The starting design is an 83-residue helical minibinder set against the molybdate ABC transporter substrate-binding protein from Acidobacteriaceae. All structures and changes in binding described here are computed, and none has been checked by experiment.

Target sequence: MAAAADLQPVLPPLLSEFESRSGIHAEASYQSSATLATQIINGAPFDIFMAADMSFPQRVIAAGLSEETQPIAYARGTLVLWARNDSRFRTLSMDALKEPALRSLAIANPEHAPYGRAAQSALMHLGLYDALKPKLVIAENIAQAAQFVESGNADLGLISLTSALSPRLRTSGHYVPVPQDAYPPILQGLVIVKRPSGTQAAHRFLDLLASPEVVHQLQVAGLASPK

Starting design: MTLLERKLAEVEREGEALAAAKDGEEKAHPYAKTSNAVNDLQRAFSVEVARQANALYEKLGVDYANLTDAELIAILRIIVAAQ

A model of the two together, with the target as the first chain:
């Protein structure tokens, strides 16, 4: 399966549950949604693509690689500002982005990662982008952005709520949500990819995703209902 | 060996296995392992190494999201060697 990098803290337990119920081996490749879409269009052998937006899976549909006519929305993402507990940002607010002492801000690549696009949009909406541009550290995907701020290599990060709620980041730092009106909604979509072996396993995984217990697990992990 | 060199070696090992795999479903597991190894290497970058990587992409006029695995591995080798 091809999975957006914000799913890395969330998907492994679900894949284990799927294997337990179905007996089907499942594994995921985690990258930016743009990279995954390009890989699928170039023939990478993925059965399902879980993106961090609705536009990258639409490219897979437009390439004729899915029987779907539109992506299936599975979640709504949340962008957060995150700092380590032992950082100088003990009382974190969006005003931390204005502090002259701020040396570095990690975001995912705005062209390749929907969470990076959301971060750039939020900084522009808040009137902060020009001042922060020299301080930006552009990560390849949101998982790398989370690692930069968790390790202390970046002072602050604009990362996914899924990353902030992961076991490691939950205990090593704290966050505040970015105002939701500062960025376009992060509606996360999936597509089932046509395979010579068929699509039955991917549809069984989609059934698991739609179950009430998994919908609840996604919500606890930082992925709201798509509506 | 540095941390970056060790992680690059894993990327190269998995990339060779992917290249040797038969087409079709036999490439699914090697593809996932290669992608995860690349992700692990990239997560080990410092902020400074990440800035150098981004500058290299811009200088070469490439979009890493459109690179083949072989092209990406070759560029990652250059980045690690520069450290």
């Amino acid at each position: 399966m091809a999975a957006a990098a914000d799913l890395q803290p969330v998907l492994p337990p679900l894949l284990s549950e799927f294997e337990s119920r179905s007996g089907i081996h499942a594994e995921a490749s985690y990258q930016s949604s743009a990279t995954l879409a390009t890989q699928i269009i170039n023939g990478a052998p993925f059965d399902i693509f879980m993106a961090a937006d609705m536009s990258f899976p639409q490219r897979v549909i437009a390439a004729g690689l899915s029987e779907e006519t539109q992506p299936i929305a599975y979640a709504r993402g949340t962008l957060v500002l995150w700092a380590r507990n032992d950082s100088r940002f003990r009382t974190l607010s969006m005003d931390a982005l204005k502090e002259p002492a701020l040396r570095s801000l990690a975001i995912a690549n705005p062209e390749h990662a929907p969470y990076g696009r959301a971060a750039q949009s939020a900084l522009m909406h808040l009137g902060l982008y020009d001042a922060l541009k020299p301080k930006l550290v552009i990560a390849e995907n949101i998982a790398q952005a989370a690692q930069f701020v968790e390790s202390g290599n970046a002072d602050l990060g604009l990362i996914s709520l899924t990353s902030a709620l992961s076991p490691r980041l939950r205990t090593s730092g704290h966050y505040v949500p970015v105002p939701q009106d500062a960025y376009p909604p992060i509606l996360q979509g999936l597509v089932i990819v046509k395979r010579p072996s068929g699509t039955q396993a991917a549809h069984r995984f989609l059934d698991l995703l739609a179950s009430p217990e998994v919908v609840h697990q996604l919500q606890v992990a930082g992925l709201a209902s798509p509506k | 060996m540095t941390l970056l060199e060790r992680k690059l070696a894993e990327v190269e090992r998995e990339g060779e296995a992917l290249a040797a795999a038969k087409d079709g479903e036999e490439k699914a597991h090697p593809y996932a392992k290669t992608s995860n190894a690349v992700n692990d290497l990239q997560r080990a970058f410092s902020v400074e190494v990440a800035r150098q990587a981004n500058a290299l992409y811009e200088k070469l006029g490439v979009d890493y999201a459109n690179l083949t695995d072989a092209e990406l591995i070759a560029i990652l080798r250059i980045i690690v060697a520069a450290q």

The binder's helix 2 lies along the target strand from Glu27 to Gln31, with binder Tyr31 resting on the neighboring target loop around Pro45. From helix 3, Val47 and Ala50 meet target Phe148, and Asn54 hydrogen-bonds to the backbone of target Ile138. The following binder loop, Asp63 to Asn66, reaches target Thr38, His112 and Glu140. Each step is compared with the parent, the best design up to that point.

## Step 1: A28V/R51A

A28V/R51A leaves predicted binding about the same. Valine leans on target Pro45 as alanine did, while removing Arg51 gives up only glancing contact with target Lys135 to Val137. Binder Ser35 and Asn36 lose hydrogen bonds to the target strand. The starting design remains the parent.

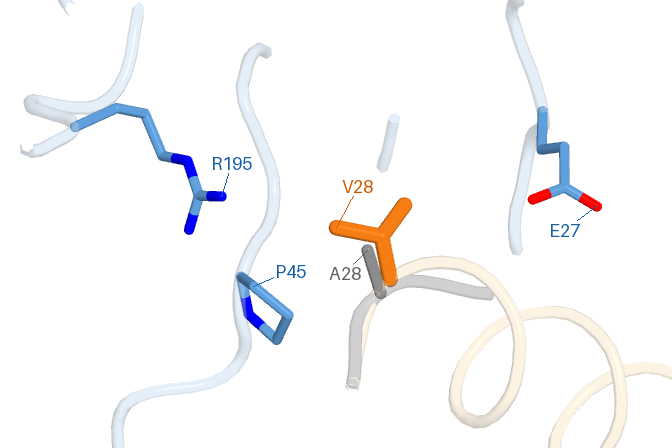
A28V near target Glu27, Pro45 and Arg195, with the old side chain gray, the new one orange and target residues blue. The close-ups each come from a single predicted structure, whose polar contacts are dashed; a bond that most other predictions lack is treated as absent in the text.

## Step 2: Y57R/A65L

Y57R/A65L ranks far worse and is dropped. In the parent, Tyr57 grazes target Glu140, and Ala65 sits against target Ala34 and His112. The variant cannot be placed reliably. Leucine may be too large for the alanine's site, but its effect cannot be separated from the arginine's.

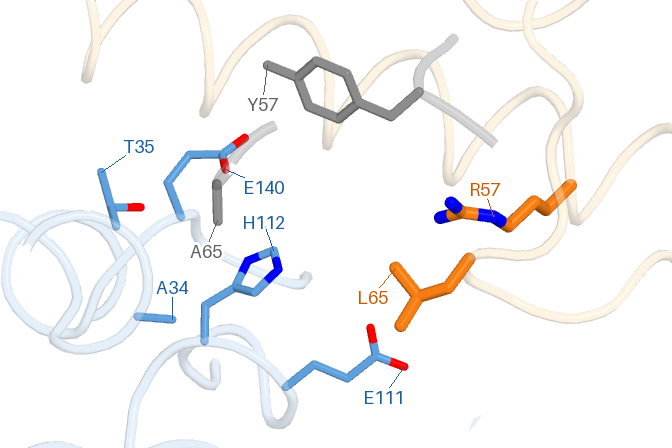
A65L and Y57R laid onto the parent's pose, with target Ala34, His112 and Glu140.

## Step 3: F45V/D69Y

The calculation disfavors F45V/D69Y, so the parent stays. Binder Phe45 only brushes target Gln144 and Phe148, as Asp69 does target Gln39. Such light contacts do not explain the loss, and the variant has no dependable bound model to inspect.

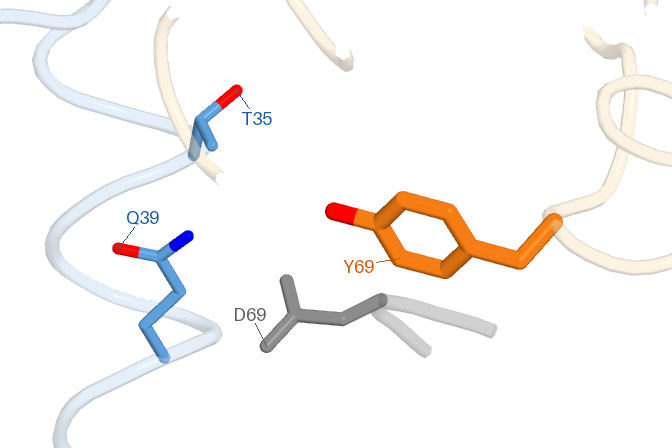
D69Y laid onto the parent's pose, beside target Thr35 and Gln39.

## Step 4: A28R

A28R is predicted to improve binding. Alanine touches only target Pro45; arginine keeps that contact and adds a salt bridge to target Asp47 and a hydrogen bond to Ser197. Reaching these polar partners, which valine did not do, probably outweighs repulsion from the target's nearby Arg195. A28R is carried forward.

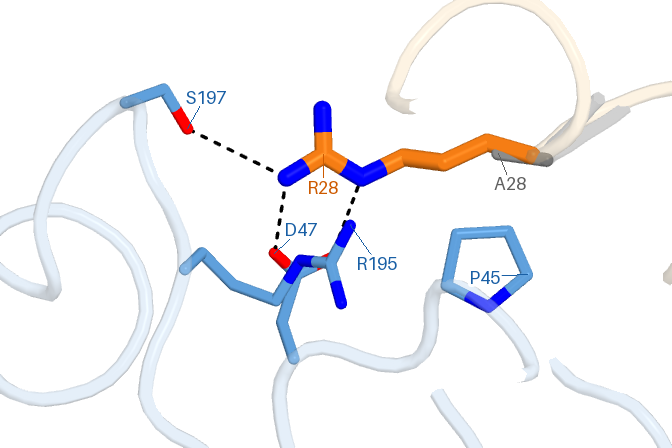
A28R among target Pro45, Asp47, Arg195 and Ser197.

## Step 5: F45H/N54D

With F45H/N54D, the design is predicted to bind much more weakly, and its placement becomes uncertain. The parent's Asn54 hydrogen-bonds to the backbone of target Ile138. Aspartate adds a charge and lacks the amide's donor group, which could break that bond, although replacing the lightly engaged Phe45 may also contribute. Neither mutation is kept.

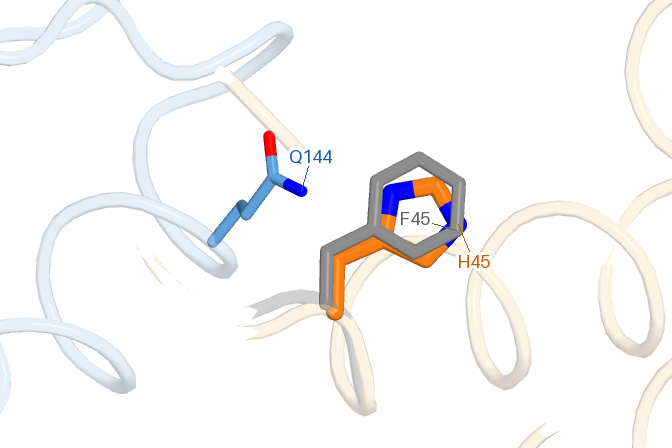
F45H beside target Gln144.

## Step 6: K27R/V47A

K27R/V47A is strongly disfavored by the calculation and is set aside. Binder Lys27 merely skims target Pro45, whereas Val47 nestles against target Val137, Phe148 and Asn153. Shrinking the valine plausibly leaves this largely nonpolar patch underfilled, but with paired mutations and no trustworthy pose, the cause stays open.

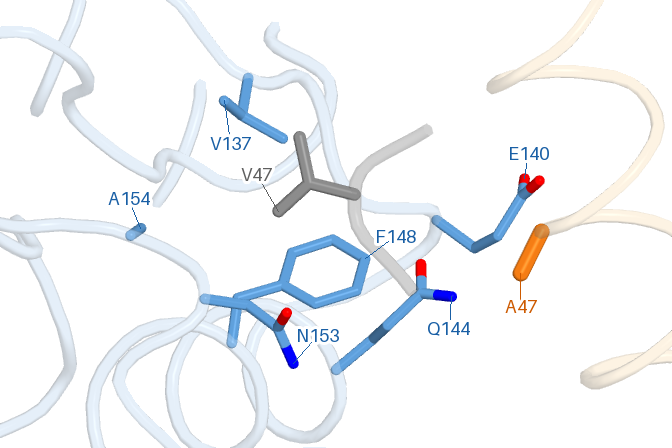
V47A laid onto the parent's pose, with target Val137, Phe148 and Asn153.

## Step 7: Y64S

Y64S ranks better and joins A28R in the parent. Tyrosine lies against target His112 and Glu140 and hydrogen-bonds to both; serine retains only a bond to Glu140. Binder Ala65 also loses a backbone bond to target Thr38, and binder Asp63 comes near the like-charged target Glu111. The contacts do not account for the gain, though a smaller residue might ease strain in the loop.

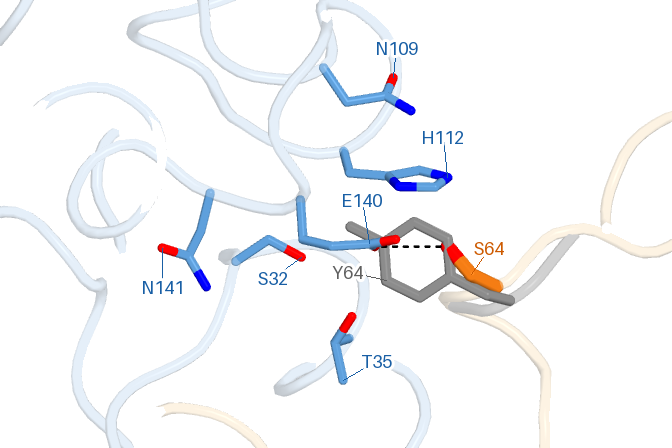
Y64S with target His112, Glu140 and Asn141.

## Step 8: V47Y/N54F

V47Y/N54F is predicted to impair binding severely. Tyr47 still meets target Val137 and Asn153 but loses Phe148. Phe54 rests along target Ile138 to Glu140, with no polar group to make the asparagine's backbone bond. Contacts shift on helix 2 too, where His29 loses its bond to target Glu27, suggesting that the bulky rings disturb the binder's seating. The parent stands.

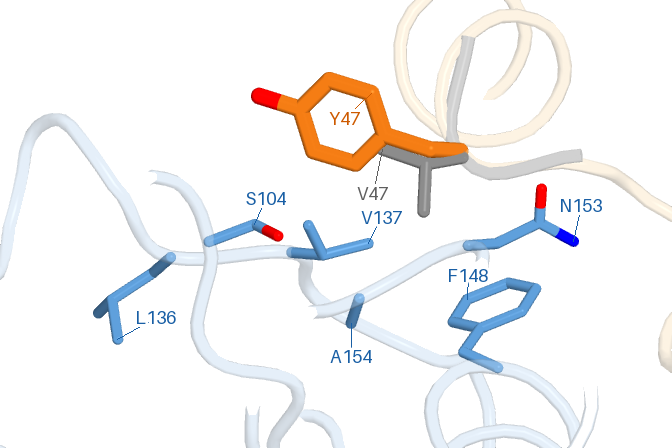
V47Y with target Val137, Phe148 and Asn153.

## Step 9: H29R/F45T

The H29R/F45T variant ranks far worse and is discarded. Arg29 trades the histidine's hydrogen bond and packing with target Glu27 for similar contacts with target His25, while Thr45 remains as peripheral as phenylalanine. Binder Asn39 also loses its bond to target Asn141. A loosened helix 2 may be responsible, but neither mutation is tested alone.

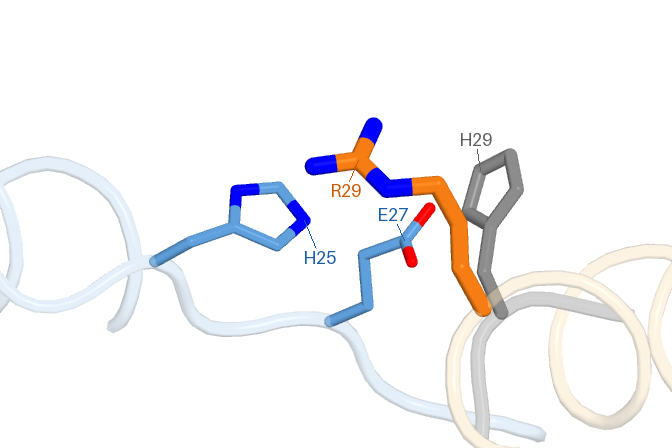
H29R beside target His25 and Glu27.

## Step 10: S35T/D63N

The calculation is essentially indifferent to S35T/D63N. Thr35 touches target Ser29 and bonds to Gln39, in place of serine's backbone bond to target Gln31. Asn63 holds target His112 as aspartate did, without the like charge near Glu111. Despite added hydrogen bonds elsewhere, there is no clear net gain, and the pair is not retained.

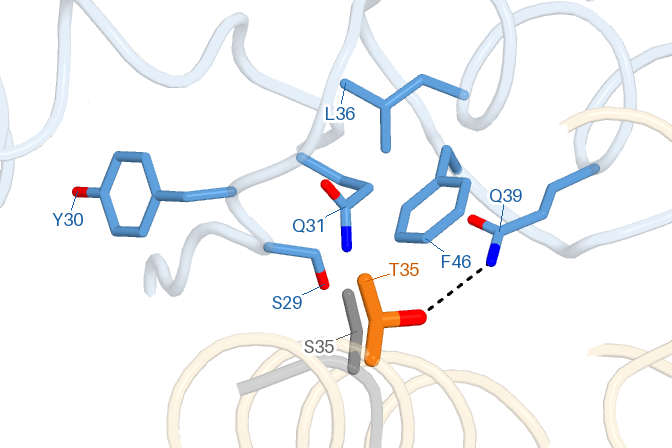
S35T with target Ser29, Gln31 and Gln39.

## Step 11: Y31W

Y31W ranks level with the parent and is not adopted. Tyrosine covers target Ala44 and Pro45, and the larger indole extends to Phe46. The extra ring surface apparently adds little to what tyrosine supplies.

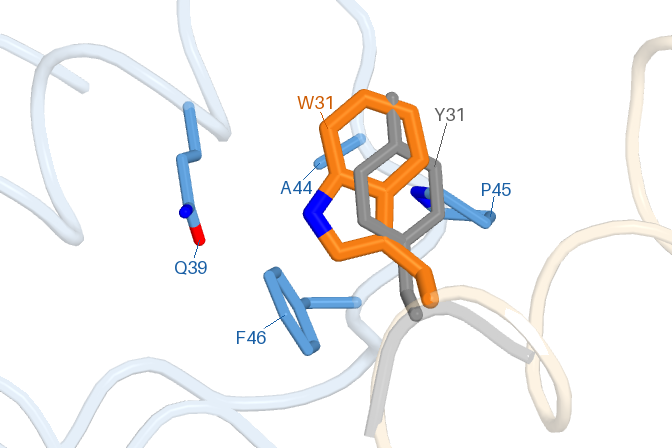
Y31W against target Ala44, Pro45 and Phe46.

## Step 12: Y31W/N66D

Y31W/N66D is predicted to bind about as tightly as the parent, which stays. Tryptophan again reaches target Phe46, while Asp66 gives up asparagine's hydrogen bond to target Thr38 and hardly contacts it. Since Y31W alone is neutral, that bond seems to contribute little.

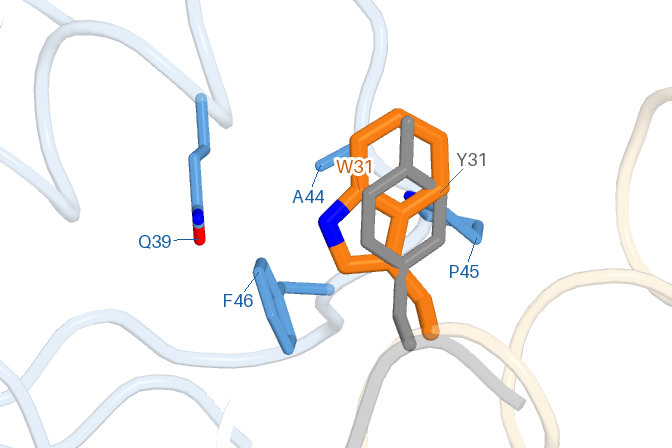
Y31W with target Gln39, Ala44, Pro45 and Phe46.

## Step 13: N66Y

N66Y makes no appreciable difference to the ranking. Tyrosine lies against target Thr38 instead of bonding to it, and finds a hydrogen bond to target Arg59. This loop position appears to tolerate quite different side chains. The parent keeps Asn66.

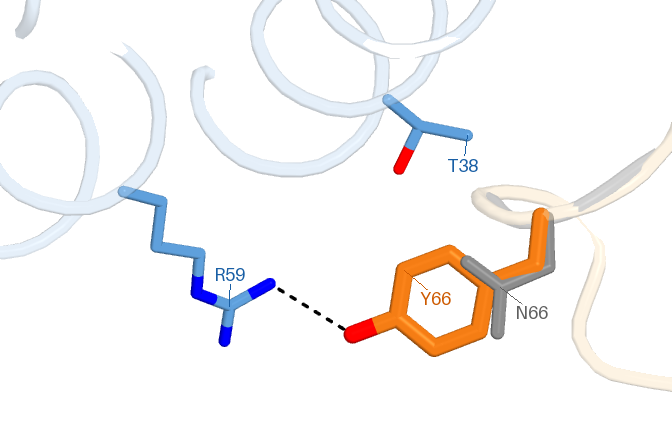
N66Y with target Thr38 and Arg59.

## Step 14: A32T/N39H

A32T/N39H is predicted to bind more tightly. Thr32 keeps alanine's contact with target Glu27, adds a hydrogen bond to it and touches Ser29. His39 preserves asparagine's bonds to target Asn141 and the Tyr30 backbone, while also bonding to target Gln8 and pressing against Tyr30. Each extends its contacts without sacrificing old ones, so either could supply the gain. Both enter the parent.

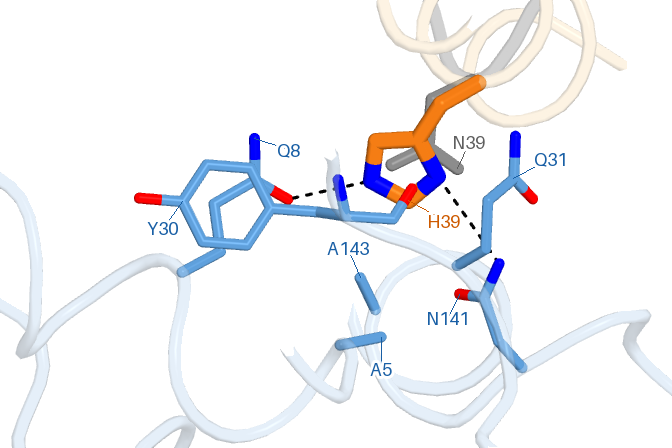
N39H among target Gln8, Tyr30 and Asn141.

## Step 15: Y31H/Y57M

Y31H/Y57M is predicted to impair binding and is left behind. His31 stays on target Ala44, Pro45 and Phe46 but misses Gln39, which tyrosine reaches in this parent. Met57 loses the faint contact with target Glu140, and binder Thr32 and Ser35 both release target Ser29. Reduced coverage may explain the result, though either mutation could be the cause.

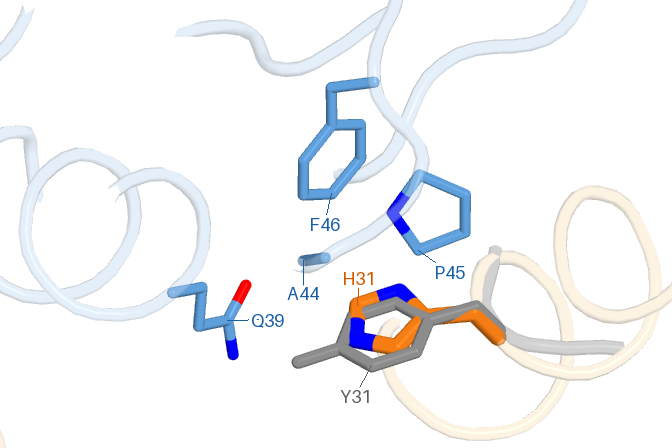
Y31H with target Gln39, Ala44, Pro45 and Phe46.

## Step 16: A50Q/D69H

The calculation favors A50Q/D69H, and both mutations are kept. Where alanine meets only target Phe148, glutamine maintains that contact and reaches on to hydrogen-bond with target Glu140 and Gln144. Binder Tyr57 gains a bond to the same glutamate, and binder Gln42 settles against it. His69, like aspartate, scarcely touches target Gln39, so Gln50 is the likelier contributor, although no variant isolates it.

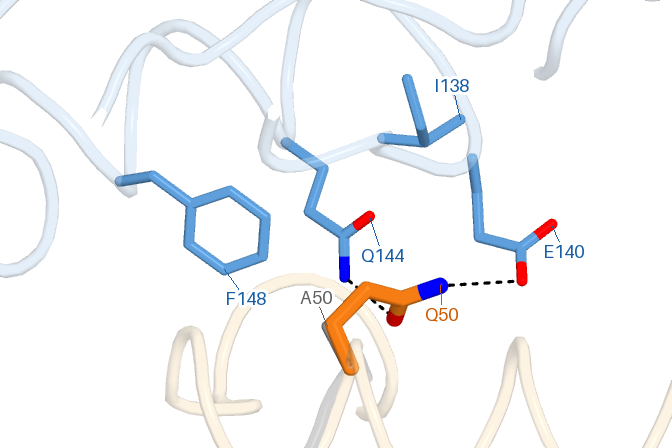
A50Q with target Glu140, Gln144 and Phe148.

## What the target wants

The best design of the series carries A28R/A32T/N39H/A50Q/Y64S/D69H. It ranks far better than the start, and its interface is predicted with confidence.

Final design: MTLLERKLAEVEREGEALAAAKDGEEKRHPYTKTSNAVHDLQRAFSVEVQRQANALYEKLGVDSANLTHAELIAILRIIVAAQ

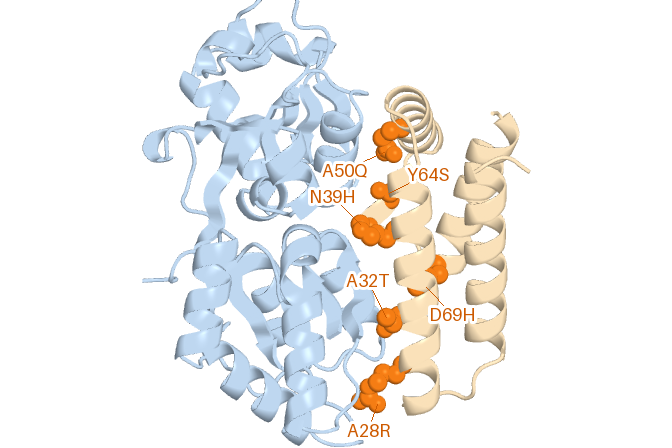
The final complex, with the target pale blue, the binder pale orange and side chains that differ from the start as orange spheres.

Along binder helix 2, the predictions favor side chains that both pack and make polar bonds. Arginine at 28 spans target Pro45, Asp47 and Ser197. His29 and Thr32 engage target Glu27, and His39 links target Gln8, Tyr30 and Asn141, with Thr32 and His39 supported only as a pair. Binder position 31 accepts either tyrosine or tryptophan over the target loop.

On helix 3, they favor a compact hydrophobic valine at 47 against target Val137 and Phe148, a long amide at 50 reaching target Glu140 and Gln144, and asparagine at 54 for the target backbone. In the binder loop, serine is preferred to tyrosine at 64, while 66 is permissive.

The calculations argue against shrinking or enlarging binder Val47, making position 54 acidic or aromatic, adding bulk at Ala65, and replacing His29, Phe45 or Tyr57. Each of these cautions comes from paired mutations, so the share belonging to any single position remains uncertain.